User: The target is a head-tail adaptor protein, and the binder is a 65-residue minibinder.

Target sequence: MARLKEKHLPHRVDIVRLLGEGGEGELWSDPDTERPAYVEQKSRLVVDRRSTSSTSGQEITSTMFVVLLPTDDVQPRSRVTVFKGTPRERTAEVIDSAWFDYNARTPNHVELYLA

Starting design: DEEIDREKRALRFSFIALDDEGDAEEFRETARDNADPLEIVEEEDPEFAAWIRSMIARLERRFLN

Backbone model:
Amino acid sequence: MARLKEKHLPHRVDIVRLLGEGGEGELWSDPDTERPAYVEQKSRLVVDRRSTSSTSGQEITSTMFVVLLPTDDVQPRSRVTVFKGTPRERTAEVIDSAWFDYNARTPNHVELYLA
Amino acid sequence: DEEIDREKRALRFSFIALDDEGDAEEFRETARDNADPLEIVEEEDPEFAAWIRSMIARLERRFLN
């Protein structure tokens, strides 16, 4: 079966993963740099899946969409930096994340909607 | 609009991955499963659909000739 690979993804992103939330605050990973990605700049209404957001459970506007390899595990509130080192560089929180593996038509991948 | 974007991504990644390391059986299945989605996408974005169709034609020559 054909698989999505690094060479198929034209962009690179940095990811800081939310590892946990507790009474002592949030635990974050070290930056995971230069992850292969496909980035689209587009606006859509997406349900906010962040547990601590004031808009949790409501539809909000996502302004950036990111595809990652299926081995990347990224949960809501994680931070993604796109277009690093360019004038368009931006860091945004993940609103929603989905792992896509339910049919043979499309190679497995991860989809992120960013704030 | 959201459904169209999803179908376009499915088309893009399915055929890009096949071009890299697919085989004839996988190509036939993918082309069959995406025929209706491609028609729907073509109505909304004919340039994208043309790009996908050109990739399909190249893959047909590679796998089915």
């Amino acid at each position: 079966m054909a698989r999505l690979k690094e060479k198929h993804l034209p962009h690179r992103v940095d990811i800081v993963r939310l590892l946990g939330e507790g009474g002592e605050g949030e635990l974050w990973s070290d930056p995971d740099t230069e992850r292969p990605a496909y980035v689209e700049q587009k606006s859509r209404l997406v349900v906010d899946r962040r547990s601590t957001s004031s808009t949790s459970g409501q539809e909000i506007t996502s302004t950036m969409f990111v595809v990652l390899l299926p081995t990347d595990d990224v949960q809501p509130r994680s931070r993604v930096t796109v277009f690093k080192g360019t004038p368009r560089e931006r860091t945004a929180e993940v609103i929603d994340s989905a792992w896509f593996d339910y049919n043979a038509r499309t190679p497995n991948h991860v989809e992120l909607y960013l704030a | 609009d959201e459904e169209i974007d999803r179908e376009k991504r499915a088309l893009r990644f399915s055929f890009i991955a096949l071009d890299d390391e697919g085989d004839a059986e996988e190509f036939r299945e993918t082309a069959r499963d995406n025929a209706d989605p491609l028609e729907i996408v073509e109505e909304e974005d004919p340039e994208f659909a043309a790009w996908i169709r050109s990739m399909i034609a190249r893959l047909e020559r590679r796998f089915l000739n």

How does this design sit on the target?

Advisor: All structures here, and every gain, loss or tie, are computed rather than measured. The binder's first helix lays F13 against target L4, Y38 and V67, while its R9 forms a salt bridge with target E111 and its D20 meets target K7 and H8. From the second helix, E26 reaches the target's N-terminus, and D33 and N34 lie against target R105.

User: What does the binder mutation E2Y do?

Advisor: It ranks level with the starting design and is not kept. Tyrosine still rests against target R44 but gives up the glutamate's salt bridge, suggesting that this charge pair matters little.

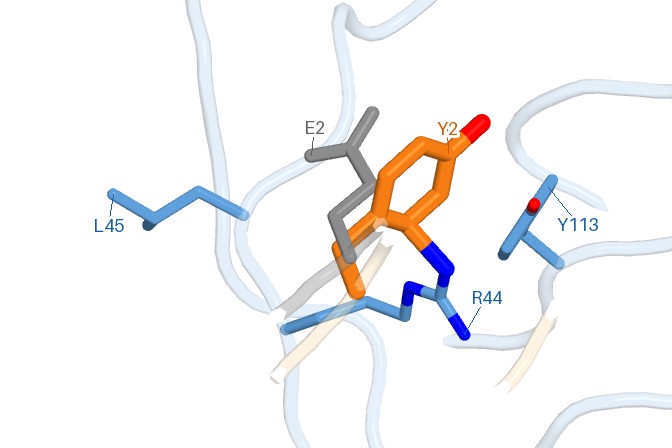
E2Y near target R44, L45 and Y113, with the old side chain gray, the new one orange and target residues blue. Here and below, any dashes link polar atoms that lie close in one sampled model; only those that persist from model to model count as bonds in the text.

User: And S14T+N34L?

Advisor: The pair makes no appreciable difference, so the start stays. Threonine keeps serine's hydrogen bond to the backbone of target R105 and adds packing there, while leucine loses asparagine's hold on that arginine. The effects could each be small or could cancel.

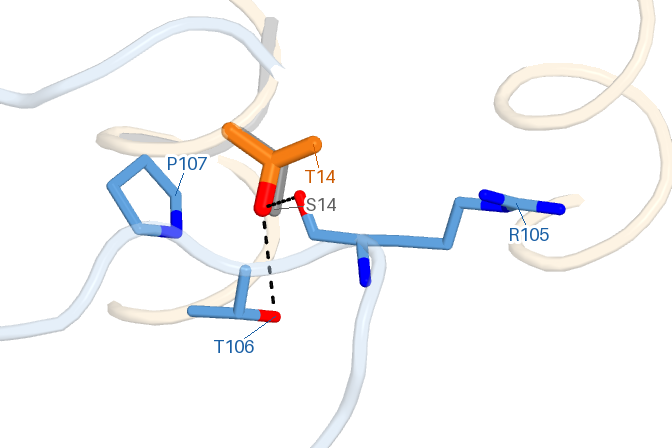
S14T beside target R105, T106 and P107.

User: How does F13W fare?

Advisor: It is predicted to improve binding and becomes the current lead. Tryptophan retains phenylalanine's contacts with target L4, Y38 and V67 and extends to L9, P107 and H109. The larger ring probably fills this mostly nonpolar pocket more completely.

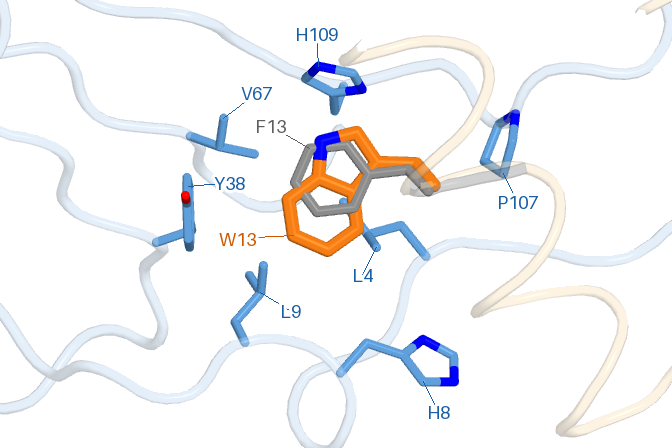
F13W among target L4, L9, Y38, V67, P107 and H109.

User: What about E2P on top of that?

Advisor: This candidate ranks higher and takes over as the current lead. The glutamate lay against target R44, which proline only grazes, so contacts don't explain the gain. Proline often suits the first turn of a helix, which may be its role here.

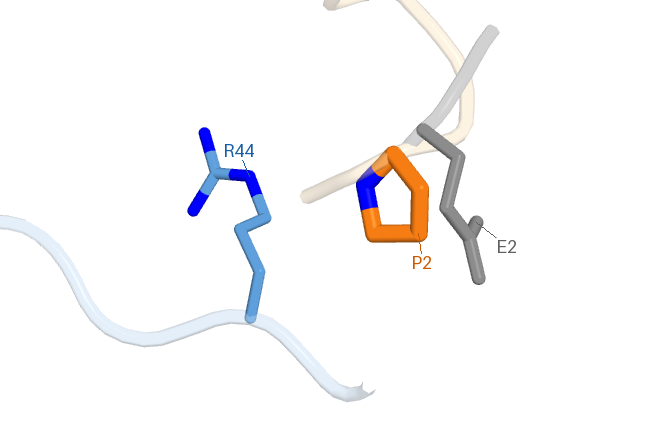
E2P near target R44.

User: What happens with S14R?

Advisor: It scores far below the current lead. Serine was hydrogen bonded to target T106, and with arginine the binder cannot be placed reliably. Since threonine was tolerated in an earlier pair, a long, positive side chain may be too much this close to target R105.

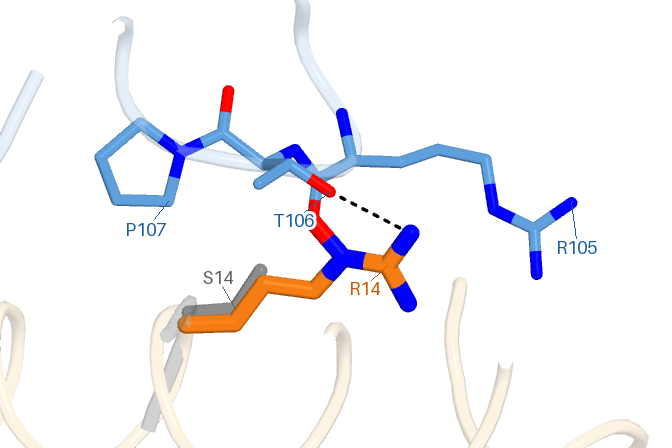
S14R beside target R105, T106 and P107.

User: And L18K?

Advisor: That one underperforms in silico. Leucine hardly reached target A2, whereas lysine lies against it and hydrogen bonds to the backbone of target R105. However, binder R6 and N34 lose their hydrogen bonds to target D101 and N103, which may outweigh the additions.

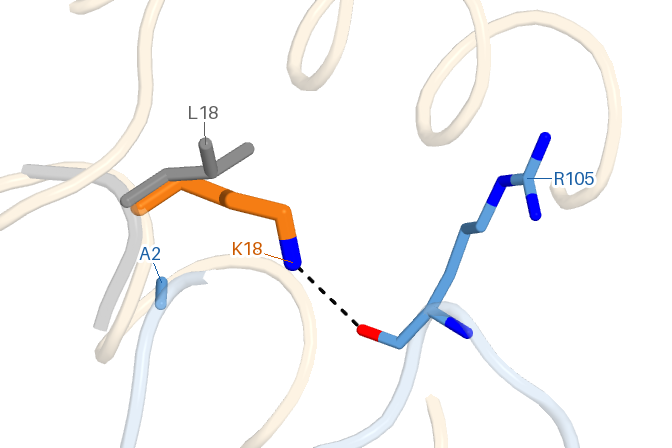
L18K with target A2 and R105.

User: What comes of A10Q+E29R?

Advisor: The candidate ranks far lower, and no dependable binding arrangement emerges. Binder A10 had nestled against target F100 and Y102, and E29 had formed a salt bridge with target R105. Crowding by glutamine and repulsion between arginines are both plausible, but cannot be separated here.

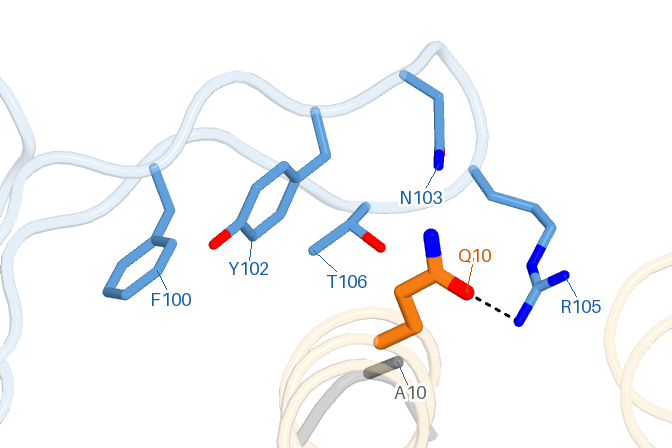
A10Q among target F100, Y102, N103, R105 and T106.

User: How about E7M+D33E?

Advisor: It outperforms the current lead by a wide margin in silico and replaces it. Methionine drops glutamate's hydrogen bond to target Y102 but stays against the ring, a natural partner for a nonpolar chain. At position 33, glutamate lies along target R105 without aspartate's salt bridge, and binder E26 now pairs with that arginine. Binder A17 also gains contact with target P107. Neither mutation can be credited alone.

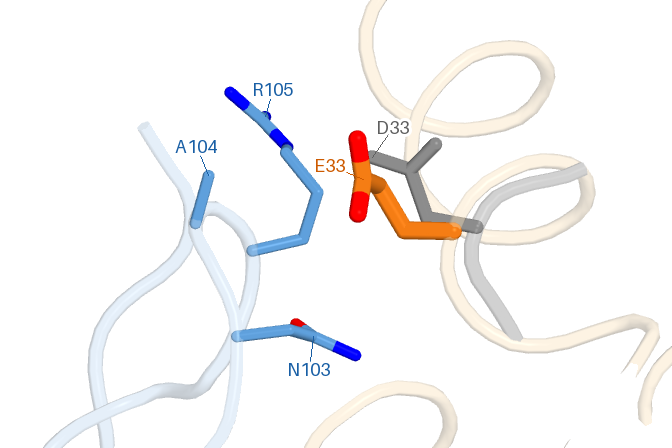
D33E beside target N103, A104 and R105.

User: What does P37M do?

Advisor: It is predicted to impair binding severely. Methionine touches target Y102 as proline did, but binder M7 loses that ring and R6 loses its hydrogen bond to the backbone of target D101. The longer side chain may disturb the fit around this target loop.

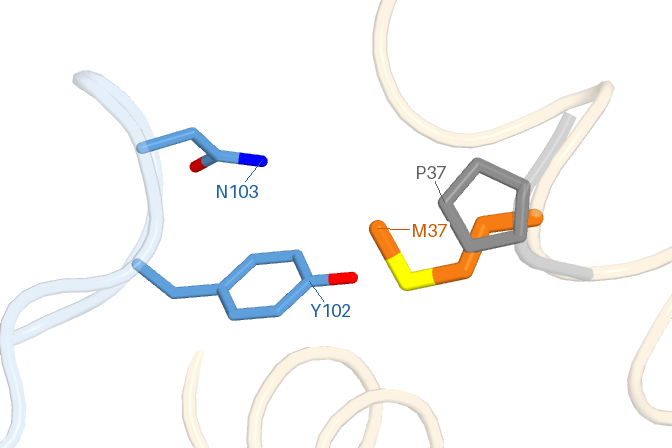
P37M next to target Y102 and N103.

User: And P37F?

Advisor: Phenylalanine also scores far below the current lead. It too takes proline's place against target Y102, and the same M7 and R6 contacts disappear from the binder. Proline's compact shape or its backbone constraint seems to matter more than added nonpolar surface.

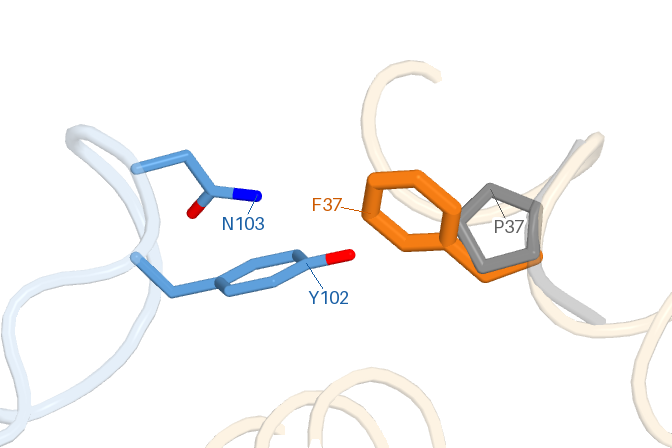
P37F next to target Y102 and N103.

User: Where does R9L+A10S land?

Advisor: It ranks much lower. Binder R9 spanned target F65 and F100 and formed a salt bridge with E111, while leucine retains only F65. Serine trades alanine's contacts with target F100 and Y102 for a hydrogen bond and packing with T106. Either loss could be responsible.

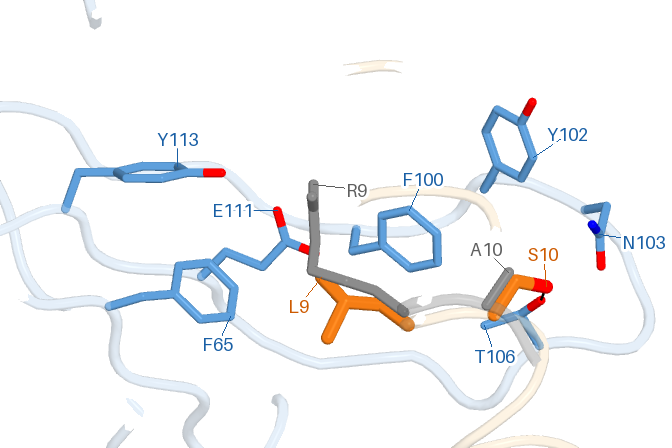
R9L+A10S among target F65, F100, Y102, T106 and E111.

User: What about E29F?

Advisor: This mutation scores below the current lead. Phenylalanine lies against target R105 as glutamate did, but binder E26 loses its salt bridge to that arginine. An acidic neighbor may help hold the target side chain in place.

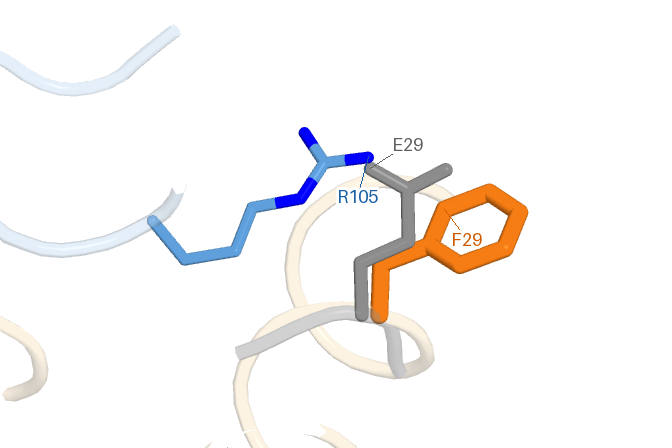
E29F beside target R105.

User: And T30Y?

Advisor: In silico, it underperforms heavily. Tyrosine keeps threonine's contact with target R105 and adds a backbone hydrogen bond, yet binder W13 and A17 both lose target P107, and M7 loses target Y102. The bulky ring probably nudges the loop out of position.

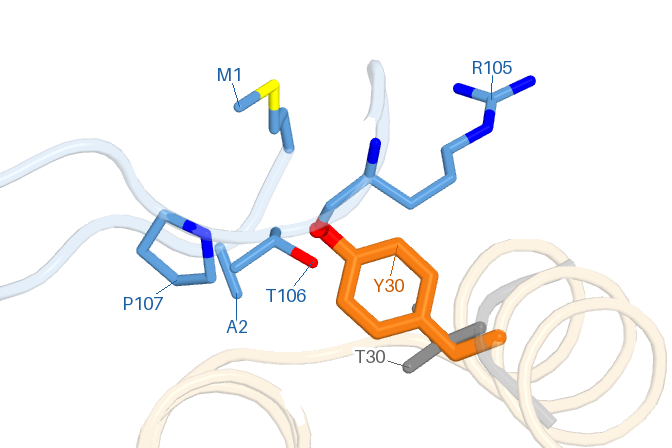
T30Y among target M1, A2, R105, T106 and P107.

User: How does E29I compare?

Advisor: It ranks lower than the current lead. Isoleucine preserves the packing on target R105, but binder M7 and P37 come away from target Y102, and A17 from target P107. With phenylalanine also falling short, nonpolar contact seems a poor substitute for glutamate's charge.

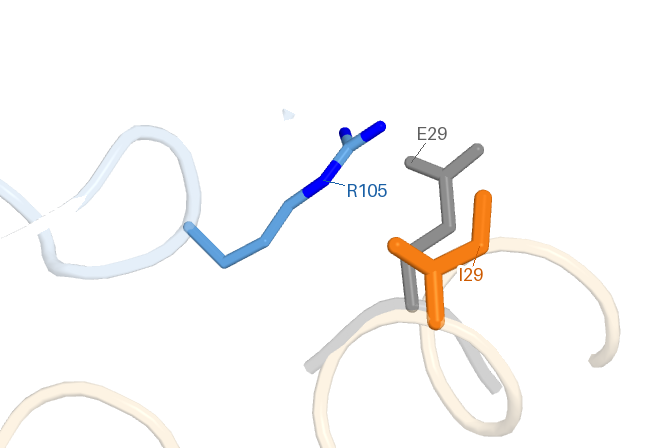
E29I beside target R105.

User: What is the result for R9F?

Advisor: A large loss of binding is predicted. Phenylalanine touches target Y38 and F65 but gives up arginine's contact with F100 and its salt bridge to E111. This mutation stands alone, strengthening the inference that the site needs both reach and positive charge, despite target R44 nearby.

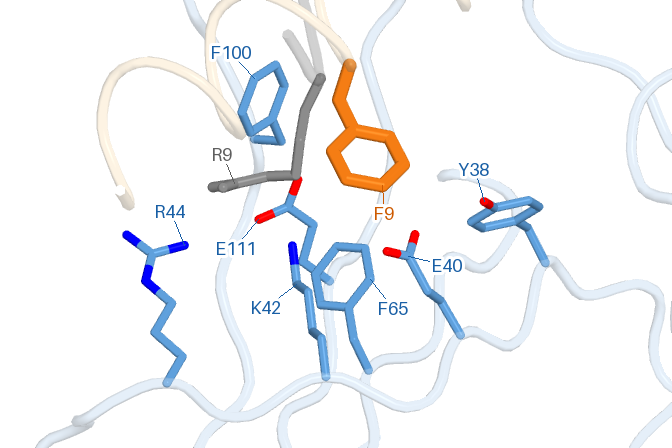
R9F among target Y38, R44, F65, F100 and E111.

User: And A17V?

Advisor: The ranking is essentially unchanged, and the current lead stays. Valine keeps alanine's contacts with target A2 and P107 and adds R3, L4 and H8. There is evidently room for it, but touching more residues brings no clear benefit.

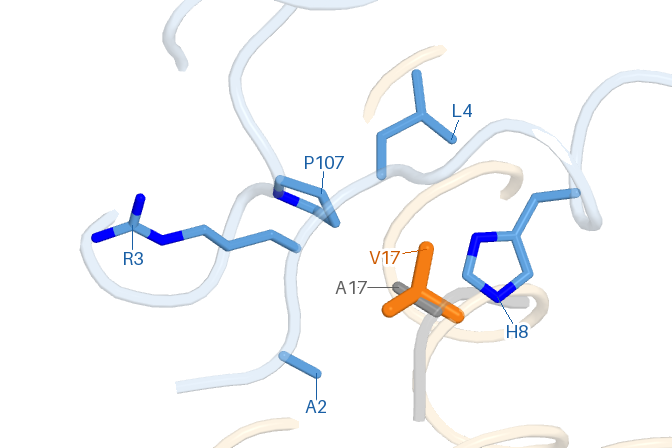
A17V among target A2, R3, L4, H8 and P107.

User: What about R6E+A17L?

Advisor: Together they score far below the current lead. Glutamate stays against target F100 and Y102 but loses arginine's hydrogen bond to the D101 backbone. Leucine touches the same target residues as valine, while binder I16 loses target H8 and E26 loses target M1. The charge reversal, the extra bulk or both may be responsible.

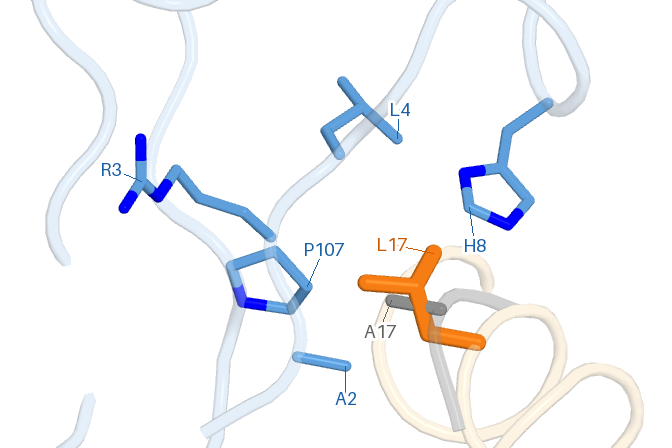
A17L among target A2, R3, L4, H8 and P107.

User: How does E33V+N34S fare?

Advisor: This candidate ranks far lower. Valine still meets target R105, but serine does not replace asparagine's hydrogen bond to target N103, and binder contacts with target D101, Y102 and P107 weaken. An earlier design tolerated N34L in a pair, so the missing hydrogen bond may not be the whole explanation.

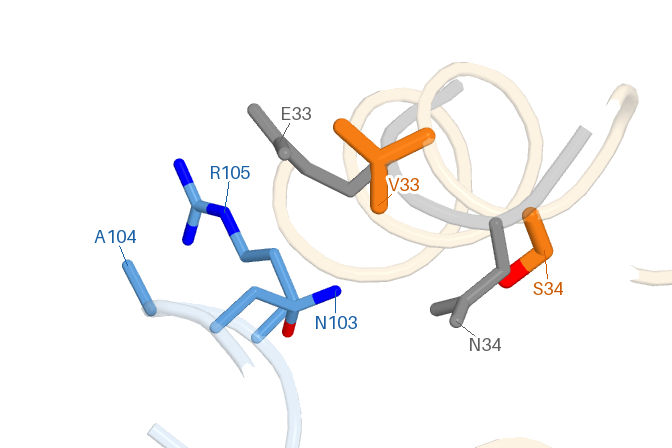
E33V+N34S beside target N103, A104 and R105.

User: And E21L+E26D?

Advisor: It scores about even with the current lead and is not carried forward. Leucine exchanges a salt bridge with target K5 for packing on K5 and H8. Aspartate keeps the salt bridge to target R105 but loses glutamate's backbone hydrogen bonds to M1 and A2. These edge contacts appear replaceable, at least in combination.

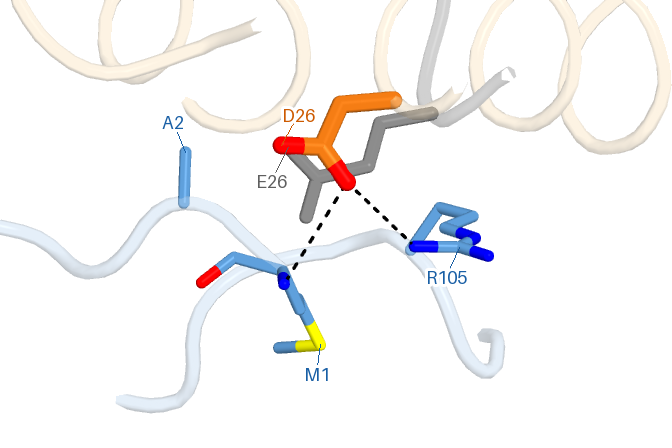
E26D near target M1, A2 and R105.

User: Which design is best overall, and what does this target want from a binder?

Advisor: The best carries E2P+E7M+F13W+D33E. It ranks far above the start, and its interface is predicted with confidence.

Final design: DPEIDRMKRALRWSFIALDDEGDAEEFRETARENADPLEIVEEEDPEFAAWIRSMIARLERRFLN

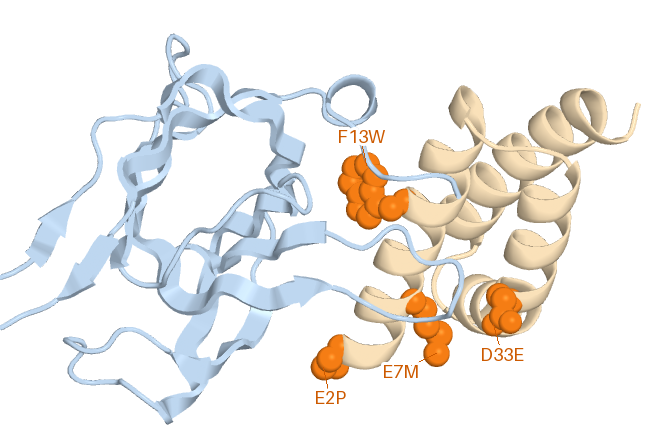
The whole final complex, with the target pale blue, the binder pale orange and side chains that differ from the start as orange spheres.

The predictions favor a first helix anchored by tryptophan at position 13, in the pocket around target L4, Y38, V67 and P107, and by arginine at 9, bridging to target E111 across F65 and F100. Around target F100 and Y102, the preferred arrangement has binder R6, M7 and a small A10, with proline at 37. Proline is also favored at position 2, probably for helix shape.

Along target R105, the predictions favor acidic side chains at binder positions 26, 29 and 33, with a compact threonine at 30, although the support for E33 and M7 is joint. Position 14 is best kept small, and 17 accepts alanine or valine. The changes to avoid are nonpolar replacements at 9 or 29, bulk at 30 or 37, and positive charge at 14 or 18. New contacts near the target loop from D101 to P107 tend not to help when existing ones are lost in exchange.